# Editing a nanobody against LsrG

The target is the bacterial autoinducer 2-degrading protein LsrG: MFVVIANIQVKPECVDAFRAACAENSRNSIQEPGCLRFDVLQQHDDPTKFALFEIYRQPEDFAAHKETAHYAVWAEQAAAMQAGPRSSAKFRKLYPEDGQP

The starting binder is a nanobody (VHH): QVQLQESGGGLVQPGGSLRLSCAASGSISSIYVIGWYRQVPGKERELVATIVRNGDTYFADSARGRFTISRGNAKNTVYLQMNNLKPEDTAVYYCWSRESADDFESTWGQGTQVTVSS

Co-folded model of the target and the binder:
Amino acid sequence: MFVVIANIQVKPECVDAFRAACAENSRNSIQEPGCLRFDVLQQHDDPTKFALFEIYRQPEDFAAHKETAHYAVWAEQAAAMQAGPRSSAKFRKLYPEDGQP
Amino acid sequence: QVQLQESGGGLVQPGGSLRLSCAASGSISSIYVIGWYRQVPGKERELVATIVRNGDTYFADSARGRFTISRGNAKNTVYLQMNNLKPEDTAVYYCWSRESADDFESTWGQGTQVTVSS
């Protein structure tokens, strides 16, 4: 499994709009055949900070995700709402073993 | 650097149709995504429609079912077909593009006015 974790801080005035944009992106992303999980997380003590926790079958499925229209729309919206550069990292899932979240 | 030029705007009666064109100066096959935003003066611009290089499309709720978006490969142009136009569709329509999925710099056209009025 191929995991992507993205950390995004948004402008305070954009929090509600960013949640809506992420909800739409997550709803569409989980329908992709190669996307196994797409969690949108808001930091408990800072509502401007979000994390995306994404699981794909293979690295190629993450590349396919970035070729979707729903990702392209989200990426433009996110760029307008970000308070600074976002970060992301890619991981190989080690545990729990396959078949568990 | 890609340059975008919109055309096809104008005055139309409610219920009418218009087709907007966005001509790109560079190869359209090298452009990740092209789409349309619109803006009413004093308001934030809003998404209308997009098309990704693989042909996948997305429409805002206000456009879904009335508008279609397509690419003319031979003319290096993206078209927005707008049907059943309503006064609420009155705005300046901007073409925009992004050359790469990882590039956060967008290119914008200068805009074309669409006015829906009796």

The site is a mostly helical stretch of the target, from Lys66 to Ala79, with Arg86 in a nearby loop. Residues are numbered sequentially along each chain, not by an antibody scheme. All structures and binding changes here are computational predictions, not observations. Each variant is made from the incumbent, the best design so far, and compared with it.

## CDR1 and CDR2 at the target's helix

The binder's Val33, in CDR1, rests on the target's Ala72, and its Val52, in CDR2, on Ala69. Is complex formation favoured or disfavoured by Val33Ser/Val52Leu?

Disfavoured, the model predicts. No reliable pose emerges, so there are no new contacts to read, and neither edit can be singled out.

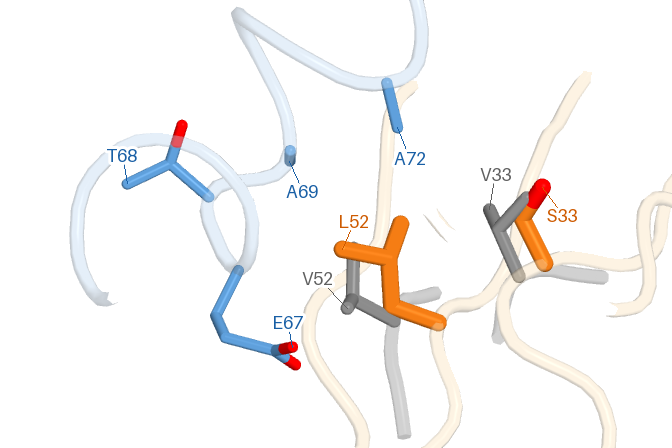
Val33Ser/Val52Leu near the target's Glu67, Thr68, Ala69 and Ala72, with old side chains in gray, new ones in orange and target residues in blue. In every panel, a dashed line is a polar contact in that particular model; the text goes by what most predictions agree on, which may be fewer bonds.

The binder's Tyr32 hydrogen-bonds to the backbone of the target's Lys66 and lies against Lys66, Glu67 and Ala72. Is it true that Tyr32Phe binds more poorly than the incumbent?

Yes, predicted binding is weaker, and the model cannot settle on a pose. Phenylalanine keeps the ring but lacks the hydroxyl, which suggests that the backbone hydrogen bond matters.

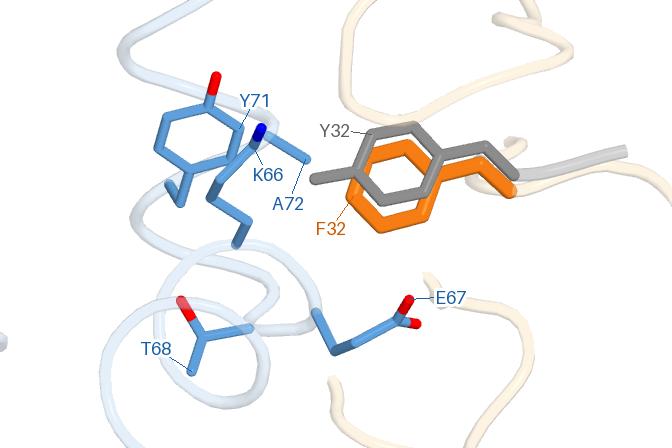
Tyr32Phe with the target's Lys66, Glu67, Thr68, Tyr71 and Ala72.

## The polar contacts of CDR3 and CDR2

In CDR3, the binder's Ser106 hydrogen-bonds to the target's Glu76. Is Ser106Lys harmful or helpful?

Neither, by the prediction, and the incumbent stays. Lysine forms a salt bridge with Glu76, the binder's Tyr37 gains a hydrogen bond to it, and Phe104 reaches the target's Ala79. However, the binder's Arg98 loses its own bridge to Glu76, and Tyr32 leaves Glu67. Gains and losses may simply cancel.

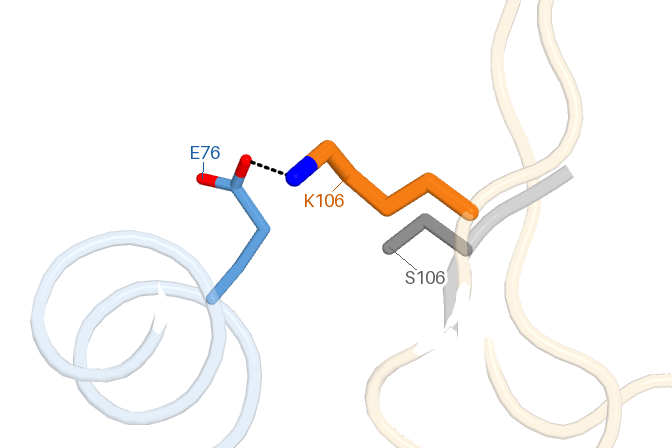
Ser106Lys with the target's Glu76.

Asp56, in the binder's CDR2, touches the target's Ala69 and hydrogen-bonds to its backbone. Is the nanobody a worse binder after Asp56Glu?

No, it is expected to bind about the same, and the edit is not kept. Glutamate makes the same contacts with the same charge, so the extra length seems to be tolerated without adding anything.

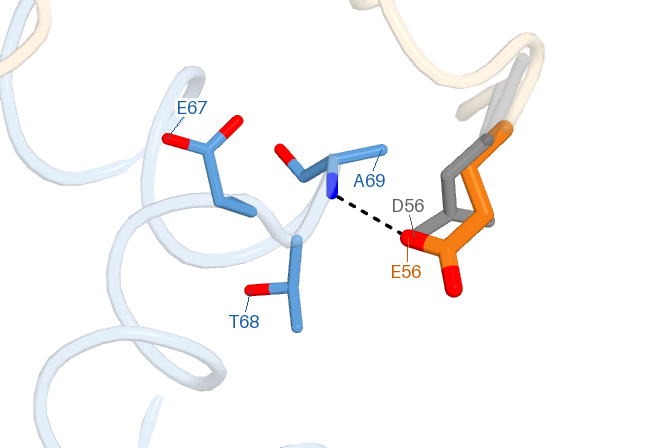
Asp56Glu with the target's Glu67, Thr68 and Ala69.

The binder's Ala101, in CDR3, only grazes the target's Lys66 and Tyr71. Does Ala101Asn improve binding?

Yes, predicted binding improves, and this variant becomes the incumbent. Asparagine lies against Lys66 and hydrogen-bonds to Glu67, probably helping because its amide reaches a polar partner that a methyl group cannot use. Contacts with the target's Glu76 also shift: the binder's Tyr37 gains a hydrogen bond, while Arg98 loses its salt bridge and Ser106 its hydrogen bond.

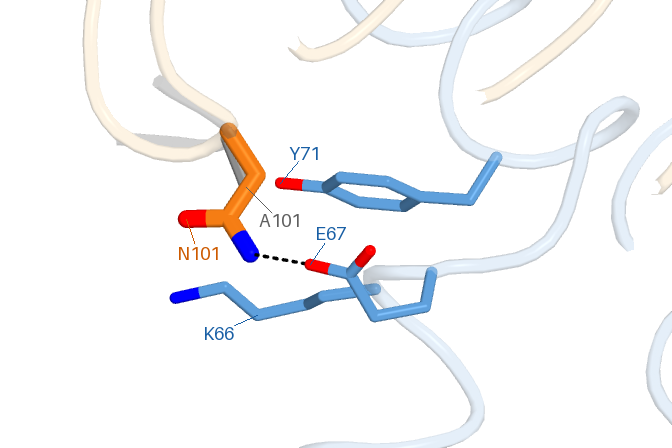
Ala101Asn with the target's Lys66, Glu67 and Tyr71.

## The aromatic side chains of CDR1 and CDR2

The binder's Tyr32 comes up again, with its ring on the target's Lys66, Glu67 and Ala72 and its bond to the Lys66 backbone. Does Tyr32Asn favour or disfavour the complex?

It strongly disfavours it in the model, which finds no dependable pose. Asparagine can form hydrogen bonds, but it is short and has no ring. Taken with the phenylalanine result, this suggests that the position needs both the ring and a donor at its tip.

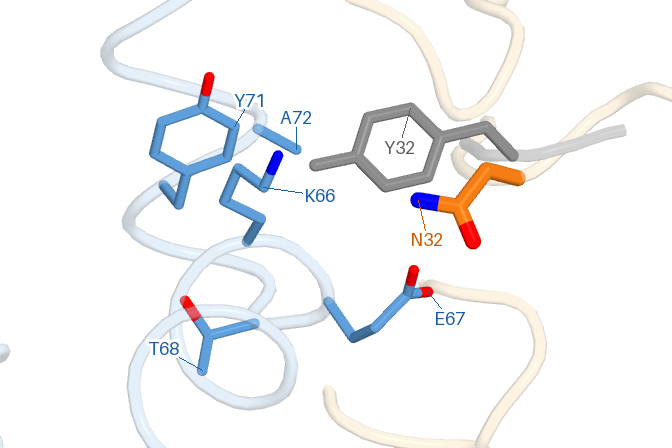
Tyr32Asn with the target's Lys66, Glu67, Thr68, Tyr71 and Ala72.

The binder's Tyr58, in CDR2, hydrogen-bonds to the target's Glu24 and touches Glu24, Ala69, His70 and Val73. Would a colleague be right to expect poorer binding from Tyr58Trp?

No, it is predicted to bind more strongly, and it is carried forward. Tryptophan keeps only the contact with Val73. Elsewhere, the binder's Thr50 slips off Val73, and Arg98 regains its bridge to Glu76. A broad ring may cover the hydrophobic valine better, though the contacts alone do not explain the gain.

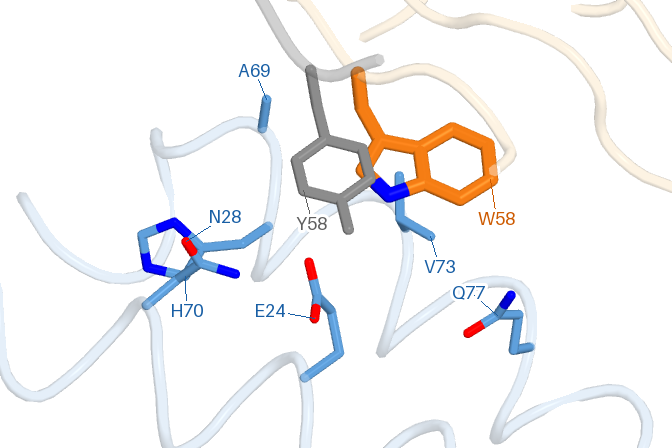
Tyr58Trp with the target's Glu24, Asn28, Ala69, His70, Val73 and Gln77.

## Around the target's Glu76 and Glu67

In the incumbent's CDR3, Phe104 has no lasting contact with the target, and Ser106 now just brushes the target's Glu76. Does Phe104Glu/Ser106Arg hurt or help?

It helps, according to the model, and both edits are kept. Arg106 lies along Glu76 and forms a salt bridge with it, while Glu104 makes slight contact with the target's Arg86. Each new charge faces an opposite one, a plausible source of the gain, but this variant cannot divide the credit.

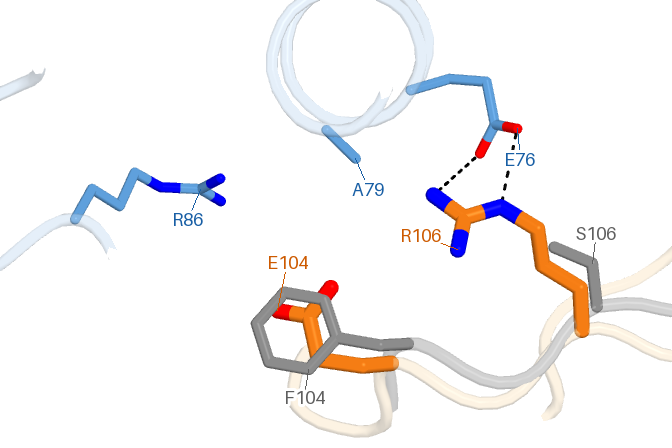
Phe104Glu/Ser106Arg with the target's Glu76, Ala79 and Arg86.

The binder's Arg53, in CDR2, forms a salt bridge with the target's Glu67. Is binding worse after Arg53Asn?

Yes, it is predicted to be far worse, with no trustworthy pose. Asparagine has neither the charge nor the reach of arginine, so the bridge is probably an anchor for this loop.

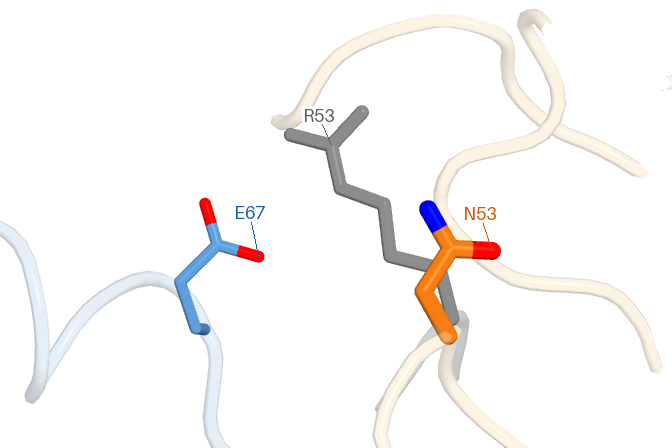
Arg53Asn with the target's Glu67.

## The face around the target's Ala69, Ala72 and Val73

The binder's Val52 now sits on the target's Thr68 and Ala69, and its Asn101 hydrogen-bonds to Glu67. Does Val52Leu/Asn101Pro improve on the incumbent?

No, computed binding declines. Leucine spreads onto Glu67 and Ala72 as well, and the binder's Asp102 gains a salt bridge to Lys66. Proline touches Lys66 but cannot donate the hydrogen bond to Glu67. That loss, a stiffer loop or crowding by leucine could each be responsible.

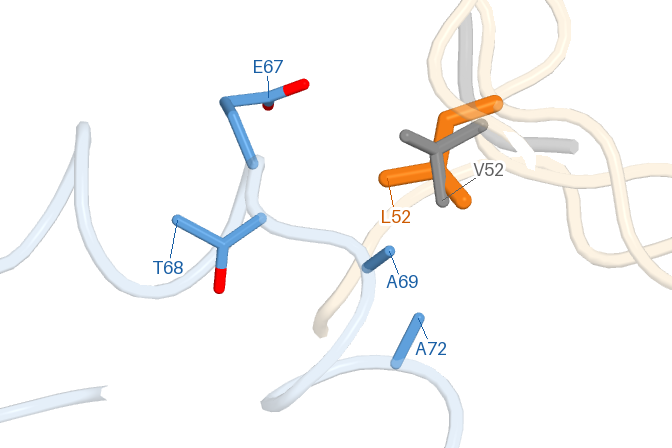
The Val52Leu edit with the target's Glu67, Thr68, Ala69 and Ala72.

The binder's Val33 still rests on the target's Ala72. Is complex formation favoured or disfavoured by Val33Leu?

Heavily disfavoured, in the prediction. Leucine touches both Ala72 and Glu76, but the binder's Tyr32 comes off Ala72 and its Val52 off Thr68. The larger side chain seems to displace its neighbours from the helix.

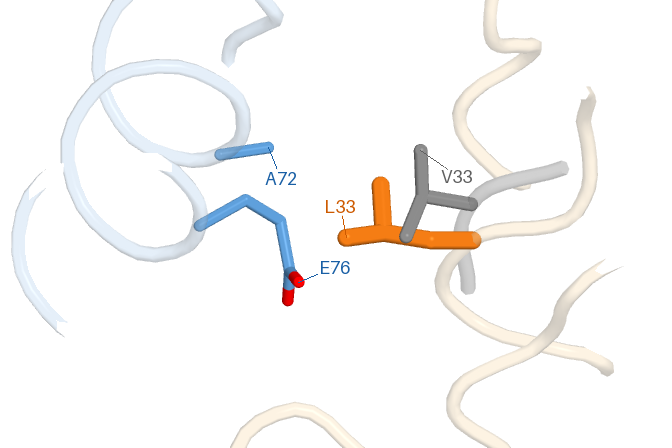
Val33Leu with the target's Ala72 and Glu76.

The binder's Thr50, in CDR2, is scarcely in contact with the target's Val73. Is it true that Thr50Leu weakens binding?

No, the model has it binding more strongly, and it becomes the incumbent. Leucine packs against both Ala72 and Val73. The binder's Asn101 also settles against Lys66, although Tyr32 gives up Ala72. A longer, nonpolar side chain probably fills space over this hydrophobic patch that threonine leaves open.

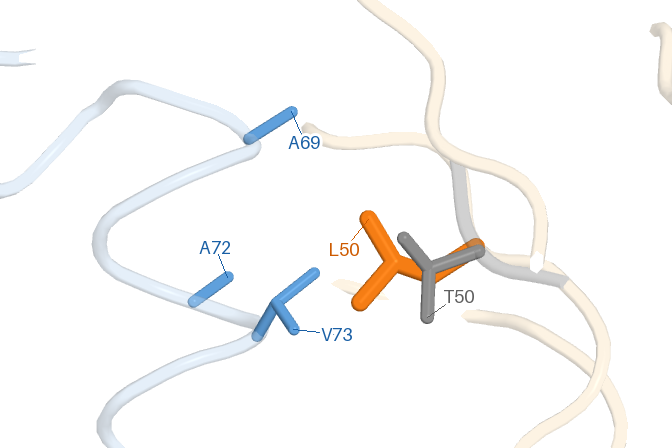
Thr50Leu with the target's Ala69, Ala72 and Val73.

## CDR3 opposite the target's Glu76

The binder's Arg106 holds a salt bridge to the target's Glu76. Is Arg106Asn harmful or helpful?

Harmful, the model says. Asparagine hardly reaches Glu76, and the binder's framework residue Leu47 loses contact with it too. A short, neutral side chain apparently cannot replace the bridge.

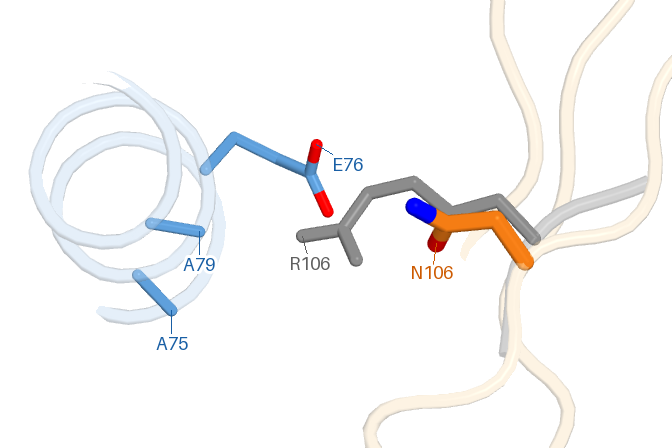
Arg106Asn with the target's Ala75, Glu76 and Ala79.

Starting from that same bridge to Glu76, is the nanobody a worse binder after Arg106Trp?

Yes, much worse by the prediction. Tryptophan hydrogen-bonds to Glu76 and lies against both it and Ala79, so the contacts do not account for so large a drop. Losing the charge while adding a bulky, rigid ring may be the cause.

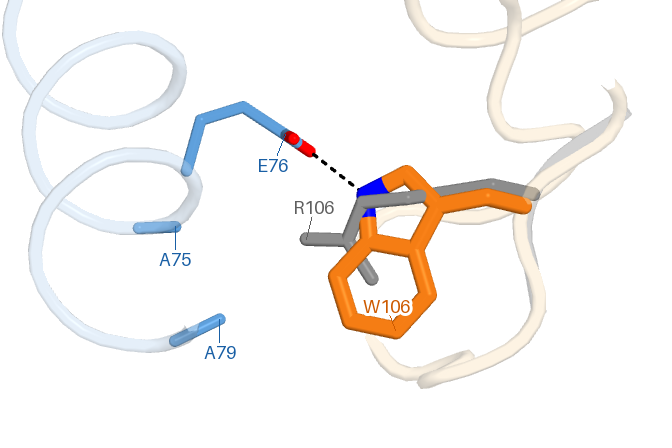
Arg106Trp with the target's Ala75, Glu76 and Ala79.

## CDR1 opposite the target's Ala72

In the current incumbent, the binder's Val33 only skims the target's Ala72. Does Val33Ile improve binding?

No, predicted binding falls sharply. Isoleucine makes fuller contact with Ala72, but the binder's Val52 loses Thr68, as it does with leucine at position 33. Even one extra carbon may be enough to disturb how the loops sit.

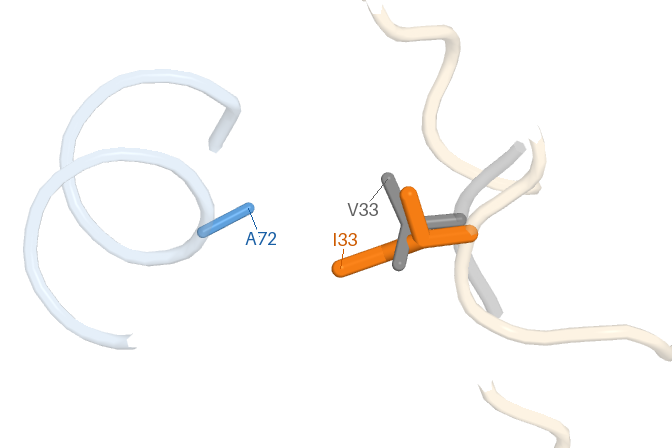
Val33Ile with the target's Ala72.

With that same light touch of Val33 on Ala72 as the reference, does Val33Asn favour or disfavour the complex?

It disfavours it, the model predicts. Asparagine packs against Ala72, but the binder loses the hydrogen bonds from Tyr32 to the Lys66 backbone, from Asn54 to the Glu67 backbone and from Asn101 to Glu67. Valine's compact, nonpolar shape seems to keep the surrounding residues in register.

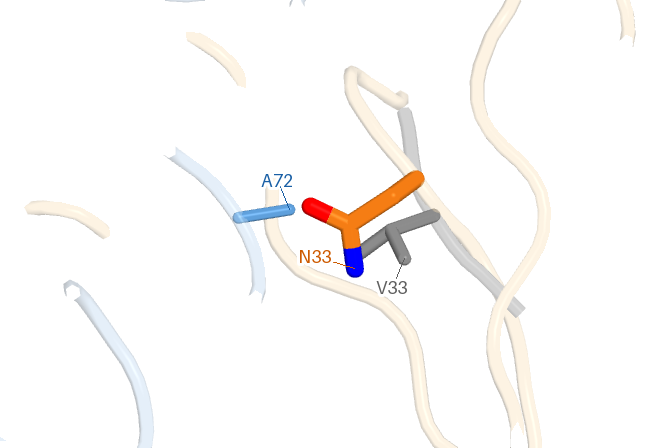
Val33Asn with the target's Ala72.

## The contacts with the target's Glu76 and Val73

The binder's Arg106 remains paired with the target's Glu76. Is it true that Arg106His binds more poorly?

No, predicted binding is comparable, and arginine stays. Histidine lies against Glu76 and hydrogen-bonds to it, so a salt bridge is apparently not essential. The position may need a donor that reaches the glutamate, as asparagine does not, without the bulk of tryptophan.

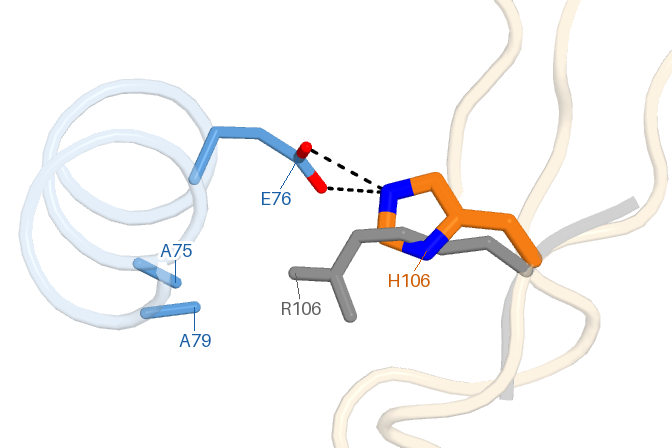
Arg106His with the target's Ala75, Glu76 and Ala79.

The binder's Trp58 covers the target's Val73. Does Trp58Val hurt or help?

It hurts greatly, in the model. Valine touches Ala69 as well as Val73, but offers far less surface. With tryptophan ahead of tyrosine and valine far behind tryptophan, a large aromatic face appears to matter more than how many residues it touches.

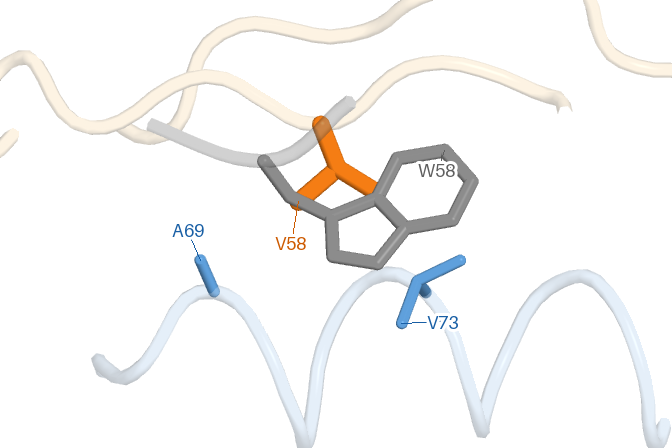
Trp58Val with the target's Ala69 and Val73.

## The overall best design

The best design carries Thr50Leu/Tyr58Trp/Ala101Asn/Phe104Glu/Ser106Arg. It is predicted to bind far better than the start, and its interface is modelled with confidence.

Its sequence is: QVQLQESGGGLVQPGGSLRLSCAASGSISSIYVIGWYRQVPGKERELVALIVRNGDTWFADSARGRFTISRGNAKNTVYLQMNNLKPEDTAVYYCWSRESNDDEERTWGQGTQVTVSS

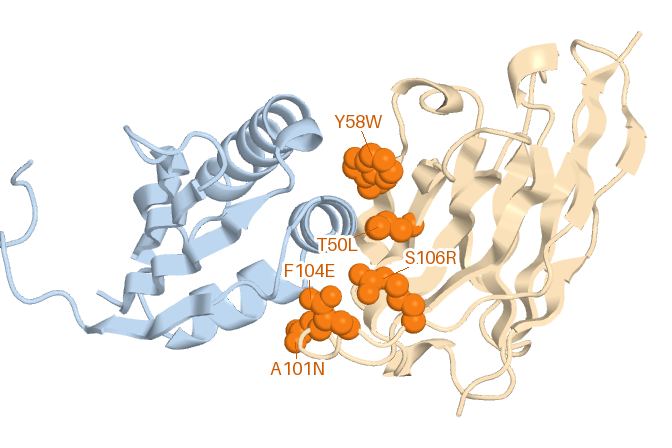
The whole final complex, with the target in pale blue, the binder in pale orange and the side chains that differ from the start as orange spheres.

## What this target wants from a binder

The predictions favour hydrophobic cover in the middle of the site, with polar anchors on either side. Over the target's Ala72 and Val73, they prefer leucine at binder position 50 and tryptophan at 58, while Val52 sits on Thr68 and Ala69.

At the target's Lys66 and Glu67, they favour the binder's Tyr32 with both ring and hydroxyl, Arg53 for its salt bridge and Asn101 for its hydrogen bond. Asn54 adds a bond to the Glu67 backbone, though it is never varied.

The target's Glu76 is surrounded by the binder's Tyr37, Leu47, Trp96, Arg98 and Arg106. Position 106 does best with arginine or histidine. Glu104, near the target's Arg86, is part of a favoured pair of edits but is untested alone.

The predictions argue against replacing the binder's Tyr32 or Arg53, shrinking Trp58, or putting asparagine or tryptophan at 106. They also favour leaving Val33 alone, since larger and polar replacements both fare worse. An added contact is a poor guide here, especially when it pulls neighbouring residues off the target.